The target is a bacterial protein of the glutaredoxin family, and the binder is a nanobody, a single antibody domain of 119 residues.

Target sequence: MTGSPHITFVTRDRCSICEDLHERVLAHTKRLGIDVVTVDVDTDPALLERYGHTVPVLLRADGTVLAAGRVSTPSLLVALVAAKRSNR

Starting nanobody: QVQLAETGGGLVQPGGARTLSCAASESVQNIILIGWYRQAPGKPRELVAEINFRGGTTYGDSLKGRFTISRDNAANTVNLQMNNLAPEDTALYYCNAYFYRDGVFNEYWGQGTQVTVSS

In silico complex, binder last:
């Protein structure tokens, strides 16, 4: 069906830095044509084990970490451009 | 509005070297990612090299370490040093930049500069 690139945003309820990053991710991915799948870290045991202490985490489809924790907007944009270019 | 101007293209003999330069009309401190793509006739455009605002570099897979990208902040340019050029490197080379300022994110392309490696 779709060949559009996507990334996974791993988040947690009641996490202010998660909400701040999520807002910025949504704004910039829309412009870049990147689909975002949002996952609650507490509902996936593998993600909880790996990222439960570091949310928010932005992942490429292959599981590579694009950004984690407190991320500046310039760093976020570099990661998103890299993700877009790999999915052509 | 950012303008990108490429210089340094031209005819070069096989095994030769050439430096491409991309001049930006605005300070490089607002450029998130800047680099070079190339396109040969009948082929898709491919990444050659890019450098991010922290100085990190990425190179295209086909270059085998022959090319080096660098940023000259004093000159407000990004340069691509190309060594050991071969006919396969013949292409139109484009400067590309992603720019972020005051909440606005934009992509810019230069007009391209032709590099021709004689066989």
């Amino acid at each position: 069906m779709t060949g559009s690139p996507h990334i996974t945003f791993v988040t947690r309820d009641r996490c202010s830095i998660c909400e701040d990053l999520h807002e910025r991710v949504l704004a910039h991915t829309k412009r870049l044509g990147i689909d975002v799948v949002t996952v609650d870290v507490d509902t996936d045991p593998a993600l909880l084990e790996r990222y439960g202490h570091t949310v928010p985490v932005l992942l490429r489809a292959d599981g590579t970490v694009l950004a984690a924790g407190r991320v500046s907007t310039p760093s976020l944009l570099v990661a998103l451009v890299a993700a877009k270019r790999s999915n052509r | 509005q950012v303008q990108l101007a490429e210089t340094g293209g031209g005819l070069v003999q096989p095994g030769g070297a050439r430096t491409l330069s991309c001049a930006a009309s605005e300070s490089v401190q607002n450029i998130i990612l800047i680099g070079w793509y190339r396109q040969a006739p009948g082929k898709p455009r491919e990444l050659v090299a890019e450098i991010n605002f922290r100085g990190g570099t990425t190179y295209g897979d086909s270059l085998k370490g022959r090319f080096t990208i660098s940023r000259d902040n004093a000159a407000n340019t990004v340069n691509l040093q190309m060594n050991n050029l071969a006919p396969e490197d013949t292409a139109l080379y484009y400067c590309n930049a992603y720019f972020y300022r005051d909440g606005v994110f934009n992509e810019y392309w230069g007009q391209g500069t032709q590099v021709t490696v004689s066989s």

Residues are numbered sequentially along each chain, not by an antibody scheme. The site is mostly helical. The target's L32, P74, L77, V78 and V81 form a hydrophobic surface, accompanied by polar T73 and S75 and positively charged R31 and R85. The nanobody meets it with its three binding loops, CDR1, CDR2 and CDR3, and a little framework.

Every structure here, and every gain or loss in binding, is a computed prediction that no measurement has confirmed. Each mutant is built from the working design, the best so far, and compared with it. Edited residues always belong to the binder, and the residues they touch to the target.

What happens with I32L, F53S, Y98Q and N106Y? Binder I32 (CDR1) rests on target P74, L77 and V78, and F53 (CDR2) on P74, S75 and V78. In CDR3, Y98 covers V81 and N106 hydrogen-bonds to R31.

Result: The modelled interaction gets weaker, and the mutant has no reliable placement. Trading two aromatic rings for smaller polar groups probably leaves hydrophobic surface uncovered.

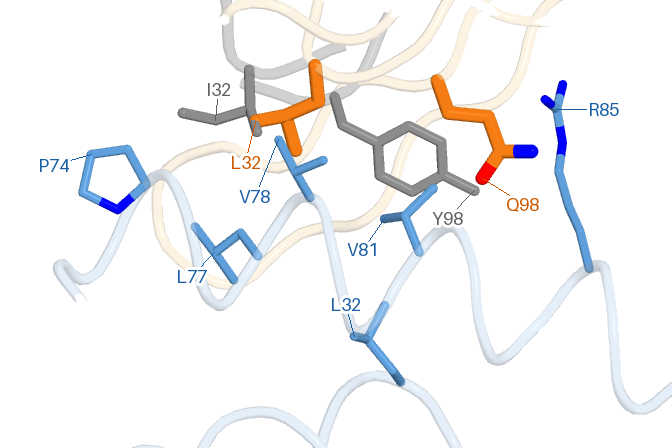
Binder edits I32L and Y98Q near target P74, L77, V78 and V81, with old side chains gray, new ones orange and target residues blue. The close-ups each come from a single predicted structure, whose polar contacts are dashed; the text counts only contacts that most of the models share.

How about R54K, F105I and N106Y? Binder R54 (CDR2) hydrogen-bonds to target S75. F105 (CDR3) lies against L32 and L77, and its backbone bonds to R31, as does N106.

Result: This mutant is less likely to bind, by the model. Its position is uncertain, so contacts cannot explain the loss, though the edits may disturb hydrogen bonds at both ends of the site.

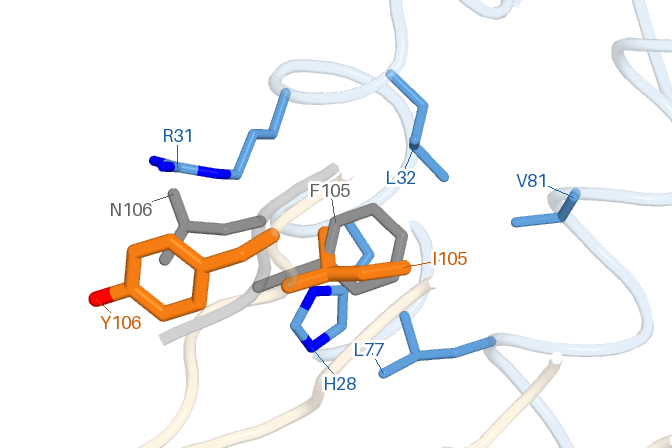
F105I and N106Y beside target R31, L32 and L77.

What do F53R, Y100H, F105W and N106D do? Binder F53 covers target P74, S75 and V78, Y100 (CDR3) meets T73 and L77, F105 meets L32 and L77, and N106 bonds to R31.

Result: Predicted binding weakens, with no dependable pose. Arginine and histidine plausibly suit this greasy surface less than the rings they replace, but no single edit can be blamed.

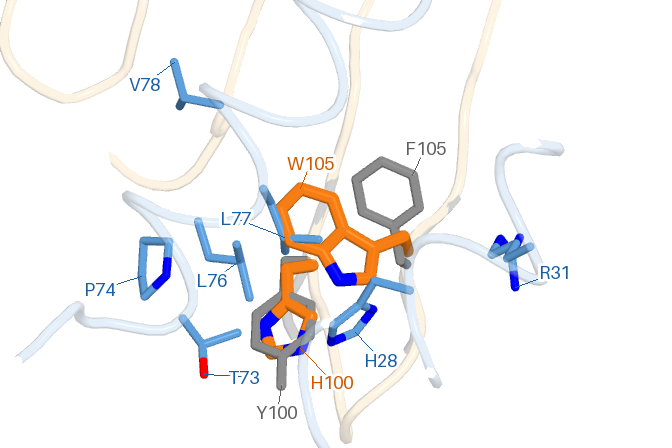
F105W and Y100H, overlaid on the earlier pose, near target R31, T73 and L77.

Where do N52R, N96S and F105S lead? Binder N52 (CDR2) touches target V78, N96 (CDR3) hydrogen-bonds to R85, and F105 covers L32 and L77.

Result: The model finds binding less likely and settles on no clear arrangement. Serine offers the two leucines little cover, and a long, charged arginine may fit poorly against V78.

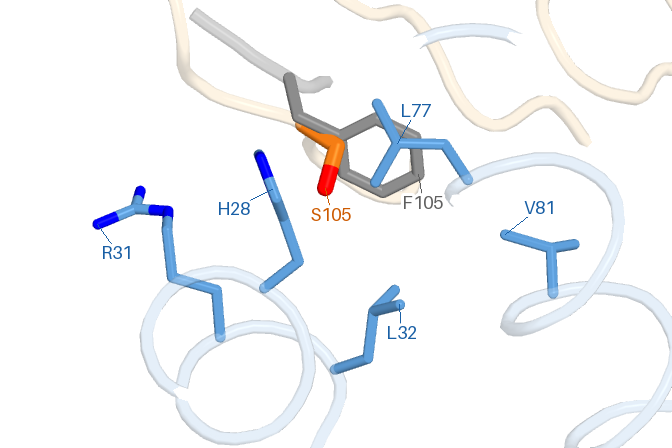
F105S near target R31, L32 and L77.

What follows from I32Y, Y100L and N106E? Binder I32 and Y100 share target L77, with I32 also on P74 and V78 and Y100 on T73. N106 bonds to R31.

Result: The modelled interaction is weaker, and the pose is unresolved. Glutamate could in principle pair with R31, but reshaping both side chains around L77 may outweigh any such benefit.

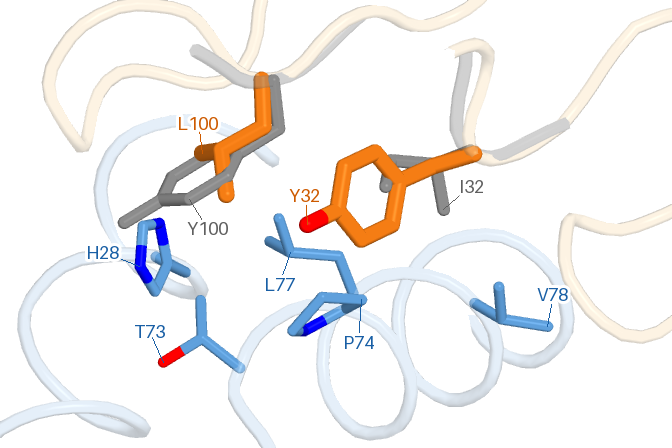
I32Y and Y100L, superimposed on the earlier pose, around target T73, P74, L77 and V78.

How do R54F, Y98W and N106D fare? Binder R54 bonds to target S75, Y98 covers V81, and N106 bonds to R31.

Result: The mutant is more likely to bind, by the model, and becomes the working design. F54 lies against P74 and S75, and W98 reaches target L32 as well as V81. D106 only grazes R31, and binder F53 loses V78. Wider hydrophobic coverage is the likely gain, helped perhaps by less positive charge facing an arginine-rich site.

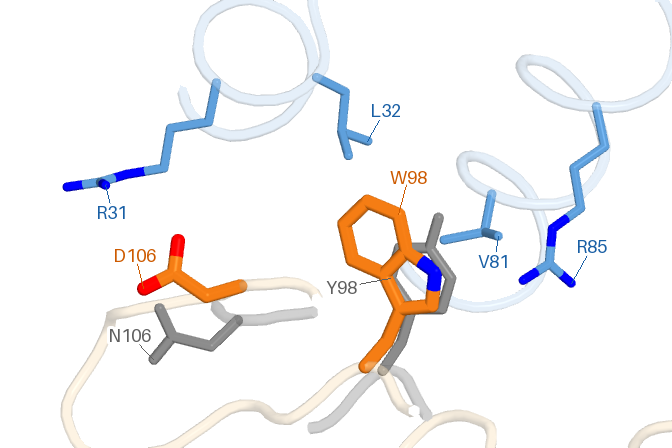
Y98W and N106D with target R31, L32 and V81.

What comes of E50Y, N96T and F105N? Binder E50 (CDR2) forms a salt bridge with target R85, N96 hydrogen-bonds to the same arginine, and F105 now spans L32, L77 and V81.

Result: Predicted binding is about unchanged, so the working design stays. The nanobody sits differently, with Y50 on P74 and L77, N105 on V78, and T96 making no lasting contact. The tie seems to reflect another way of docking, so it says little about what the original pose can spare.

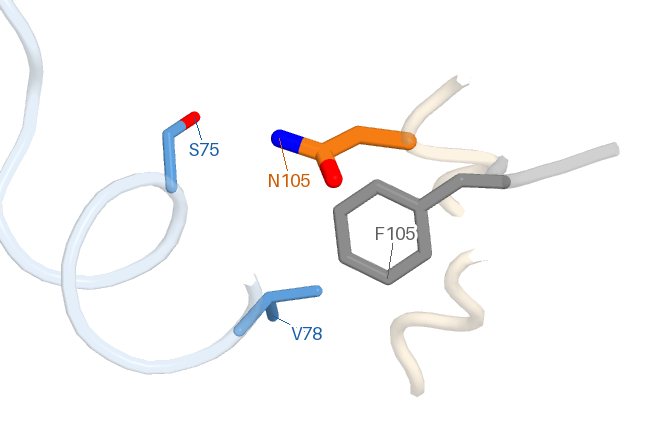
F105N near target S75 and V78, with the old binder laid onto the new pose.

What if F54R and W98Y restore two starting residues, alongside F105L? Binder F54 covers target P74 and S75, W98 covers L32 and V81, and F105 spans L32, L77 and V81.

Result: The modelled interaction gets weaker. R54 only brushes S75, Y98 keeps V81 alone, and L105 holds L32 and L77 but not V81. Binder F53 picks up S75 and V78, apparently too little to offset the reduced packing.

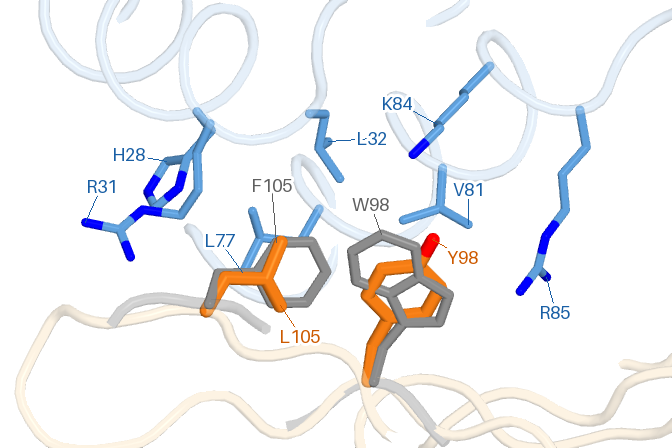
F105L and W98Y near target L32, L77 and V81.

What is the effect of F53Y, F54W, G103D and V104I? Binder F53 and F54 share target P74, and F54 also meets S75. In CDR3, G103 has no regular partner and V104 just reaches R31.

Result: Binding becomes less likely in the model, which cannot place the mutant with confidence. Larger, more polar rings may crowd P74, or losing glycine may strain CDR3.

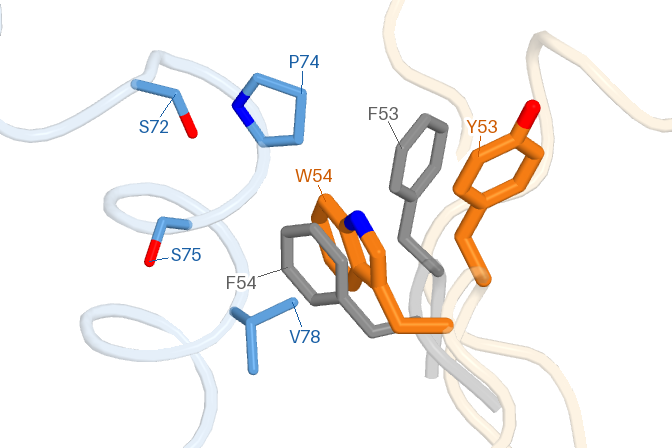
F54W and F53Y, laid onto the earlier pose, by target P74, S75 and V78.

How does the model treat F54Y, N96A and Y100Q? Binder F54 sits on target P74 and S75, N96 bonds to R85, and Y100 now touches H28, T73 and L77.

Result: The predicted interaction is much weaker, with no trustworthy pose. Alanine cannot make the side-chain hydrogen bond, and glutamine lacks tyrosine's flat face, so separate anchors may fail together.

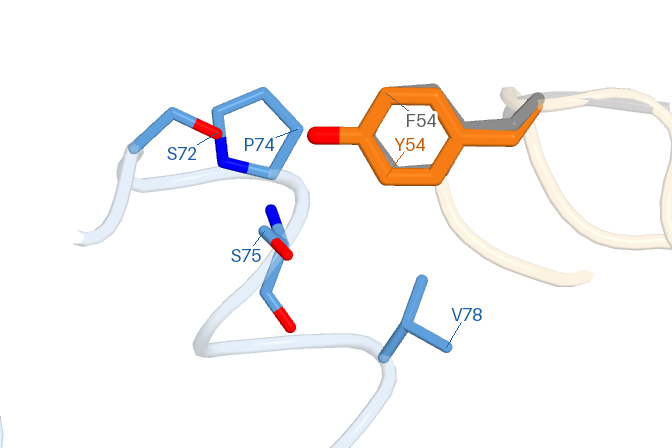
F54Y, overlaid on the earlier pose, near target P74 and S75.

What about I32F, F54L and F105N? Binder I32 contacts target P74, L77 and V78, F54 contacts P74 and S75, and F105 contacts L32, L77 and V81.

Result: This mutant is far less likely to bind, by the model, and its placement is unclear. F105N appeared earlier in a tie, but with other edits and another pose. Here, reshaping the hydrophobic contacts of all three loops is probably too disruptive.

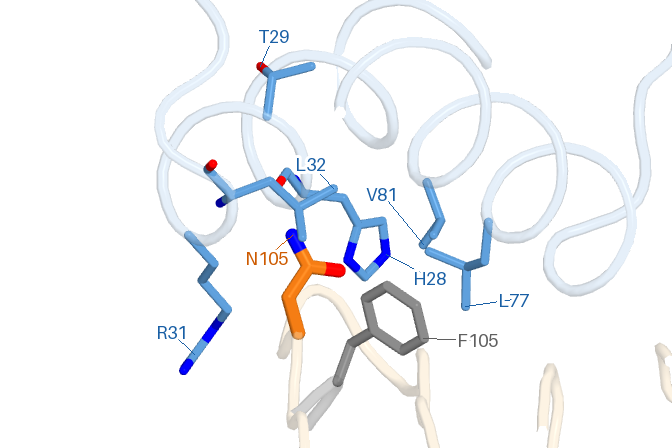
F105N, superimposed on the earlier pose, beside target L32, L77 and V81.

What do L33K, F53W and Y100Q bring? Binder L33 (CDR1) rests on target V81, F53 on P74, and Y100 on H28, T73 and L77.

Result: Modelled binding drops sharply, and no convincing pose emerges. Lysine would put a charge against hydrophobic V81, near positive R85. Y100Q has now featured in two large losses, which is suggestive without isolating it.

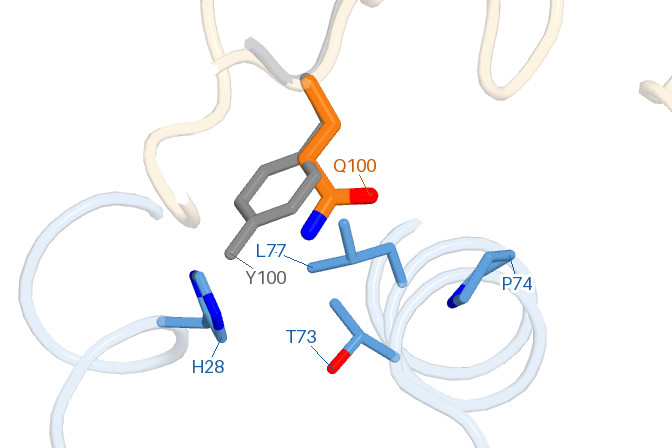
Y100Q, laid onto the earlier pose, among target H28, T73 and L77.

What happens with L33V, T58L and G103N? Binder L33 touches target V81, while T58 (CDR2) and G103 have no consistent contact.

Result: The modelled interaction gets stronger, and the working design takes all three edits. V33 keeps V81, L58 and N103 stay off the target, and binder F54 gains V78. The shorter valine may let the loops settle closer, though the contacts do not show which edit matters.

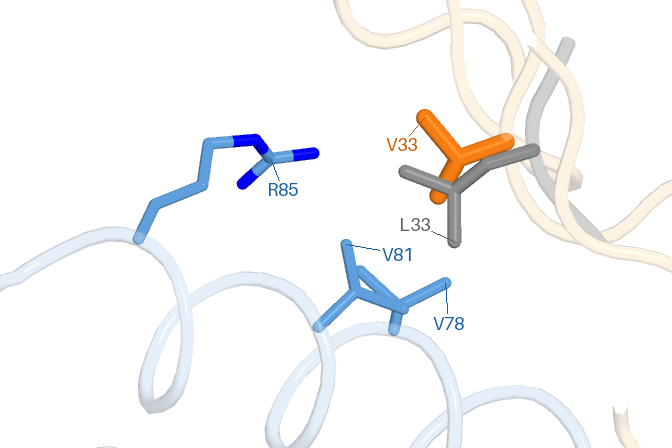
L33V near target V78, V81 and R85.

Where do F53G, Y100E and N103T take the design? Binder F53 meets target P74, Y100 meets H28, T73 and L77, and N103 has no regular partner.

Result: By the model, binding is far less likely, and the pose is undetermined. Two rings vanish and a charge arrives beside L77, probably a poor exchange on this surface.

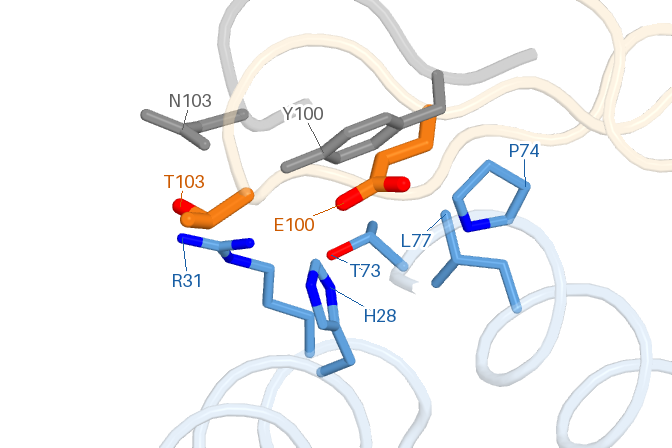
Y100E and N103T, overlaid on the earlier pose, near target H28, T73 and L77.

How do W98Y, N103G and F105L compare? Binder W98 now reaches target L32, V81 and K84, N103 makes no lasting contact, and F105 spans L32, L77 and V81.

Result: The modelled interaction holds about level, and the edits are not kept. Y98 touches V81 and R85, G103 grazes H28, and L105 retains L32 and L77. Binder Y37 gains packing against R85, and V104 against R31, perhaps compensating. W98Y and F105L lost ground when combined with F54R, so that reversal looks the likelier cause there, although the backgrounds differ.

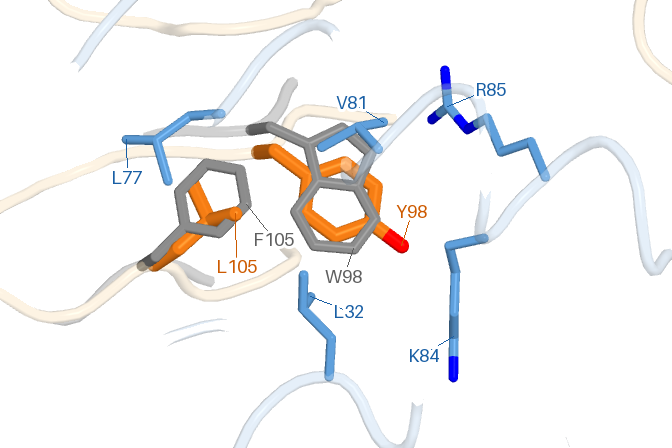
F105L and W98Y with target L32, L77, V81 and R85.

What comes of I32Q, N52D, N103K and F105P? Binder I32 now touches target L77 and V78, N52 touches V78, N103 stays clear, and F105 covers L32, L77 and V81.

Result: The predicted interaction weakens greatly, leaving no credible placement. Polar and charged groups would face V78, and proline may distort the CDR3 backbone.

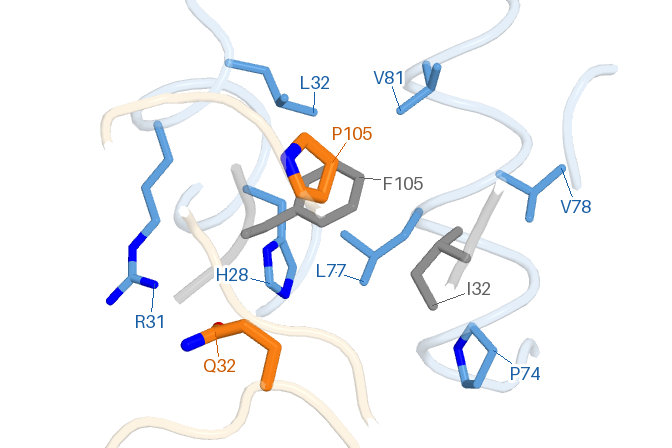
F105P and I32Q near target L32, L77, V78 and V81.

What do F99I, R101L, V104W and F105L do in CDR3? Binder F99, R101 and V104 have no persistent contacts, while F105 spans target L32, L77 and V81.

Result: The mutant is more likely to bind, by the model, and becomes the working design. W104 lies against R31, L105 keeps L32 and L77, and I99 and L101 remain off the target. Tryptophan's broad ring suits arginine's flat, charged end and may explain the gain, but it is not tested alone.

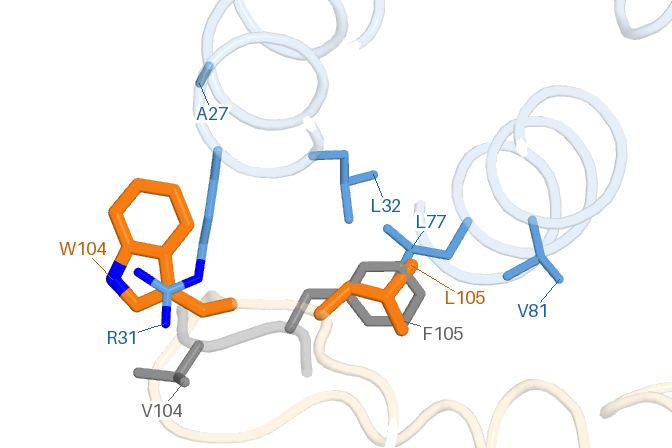
F105L and V104W beside target R31, L32 and L77.

This design is the best overall, and is far more likely to bind than the start, by the model, though its predicted interface is only moderately confident. It carries L33V, R54F, T58L, Y98W, F99I, R101L, G103N, V104W, F105L and N106D.

Final sequence: QVQLAETGGGLVQPGGARTLSCAASESVQNIIVIGWYRQAPGKPRELVAEINFFGGTLYGDSLKGRFTISRDNAANTVNLQMNNLAPEDTALYYCNAWIYLDNWLDEYWGQGTQVTVSS

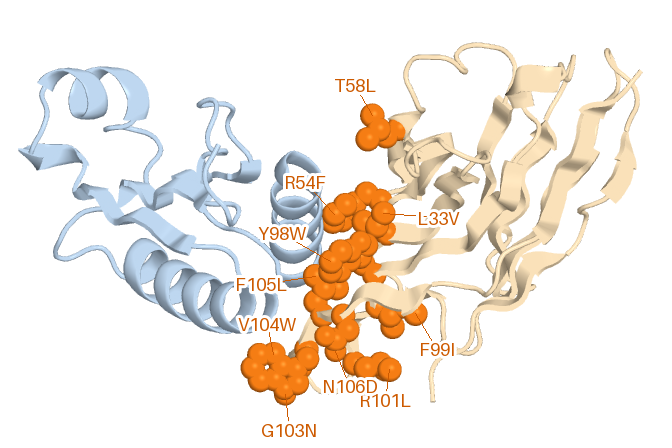
The whole final complex, with the target pale blue, the binder pale orange and side chains that differ from the start as orange spheres.

The predictions favor hydrophobic cover across the middle of this site. That means binder I32 on target L77 and V78, a compact V33 on V81, and leucine or phenylalanine at binder position 105 on L32 and L77. They favor aromatic rings around it: F53 and F54 over target P74, Y100 against H28, T73 and L77, and tryptophan or tyrosine at binder position 98 on V81.

At the positive rim, the favored design uses acids. Binder E50, D106 and E107 form modelled salt bridges with target R85, R31 and R88 respectively, and W104 adds a ring against R31.

The predictions discourage putting charged or small polar residues on the hydrophobic patch, and replacing binder I32, N52, F53 or Y100, since every mutant that changes one of them fares worse. Extra bulk is no general answer, as mutants with larger rings at binder positions 53 or 54 also lose ground. Because the edits always come in groups, these preferences are firmer for the combinations than for any single residue.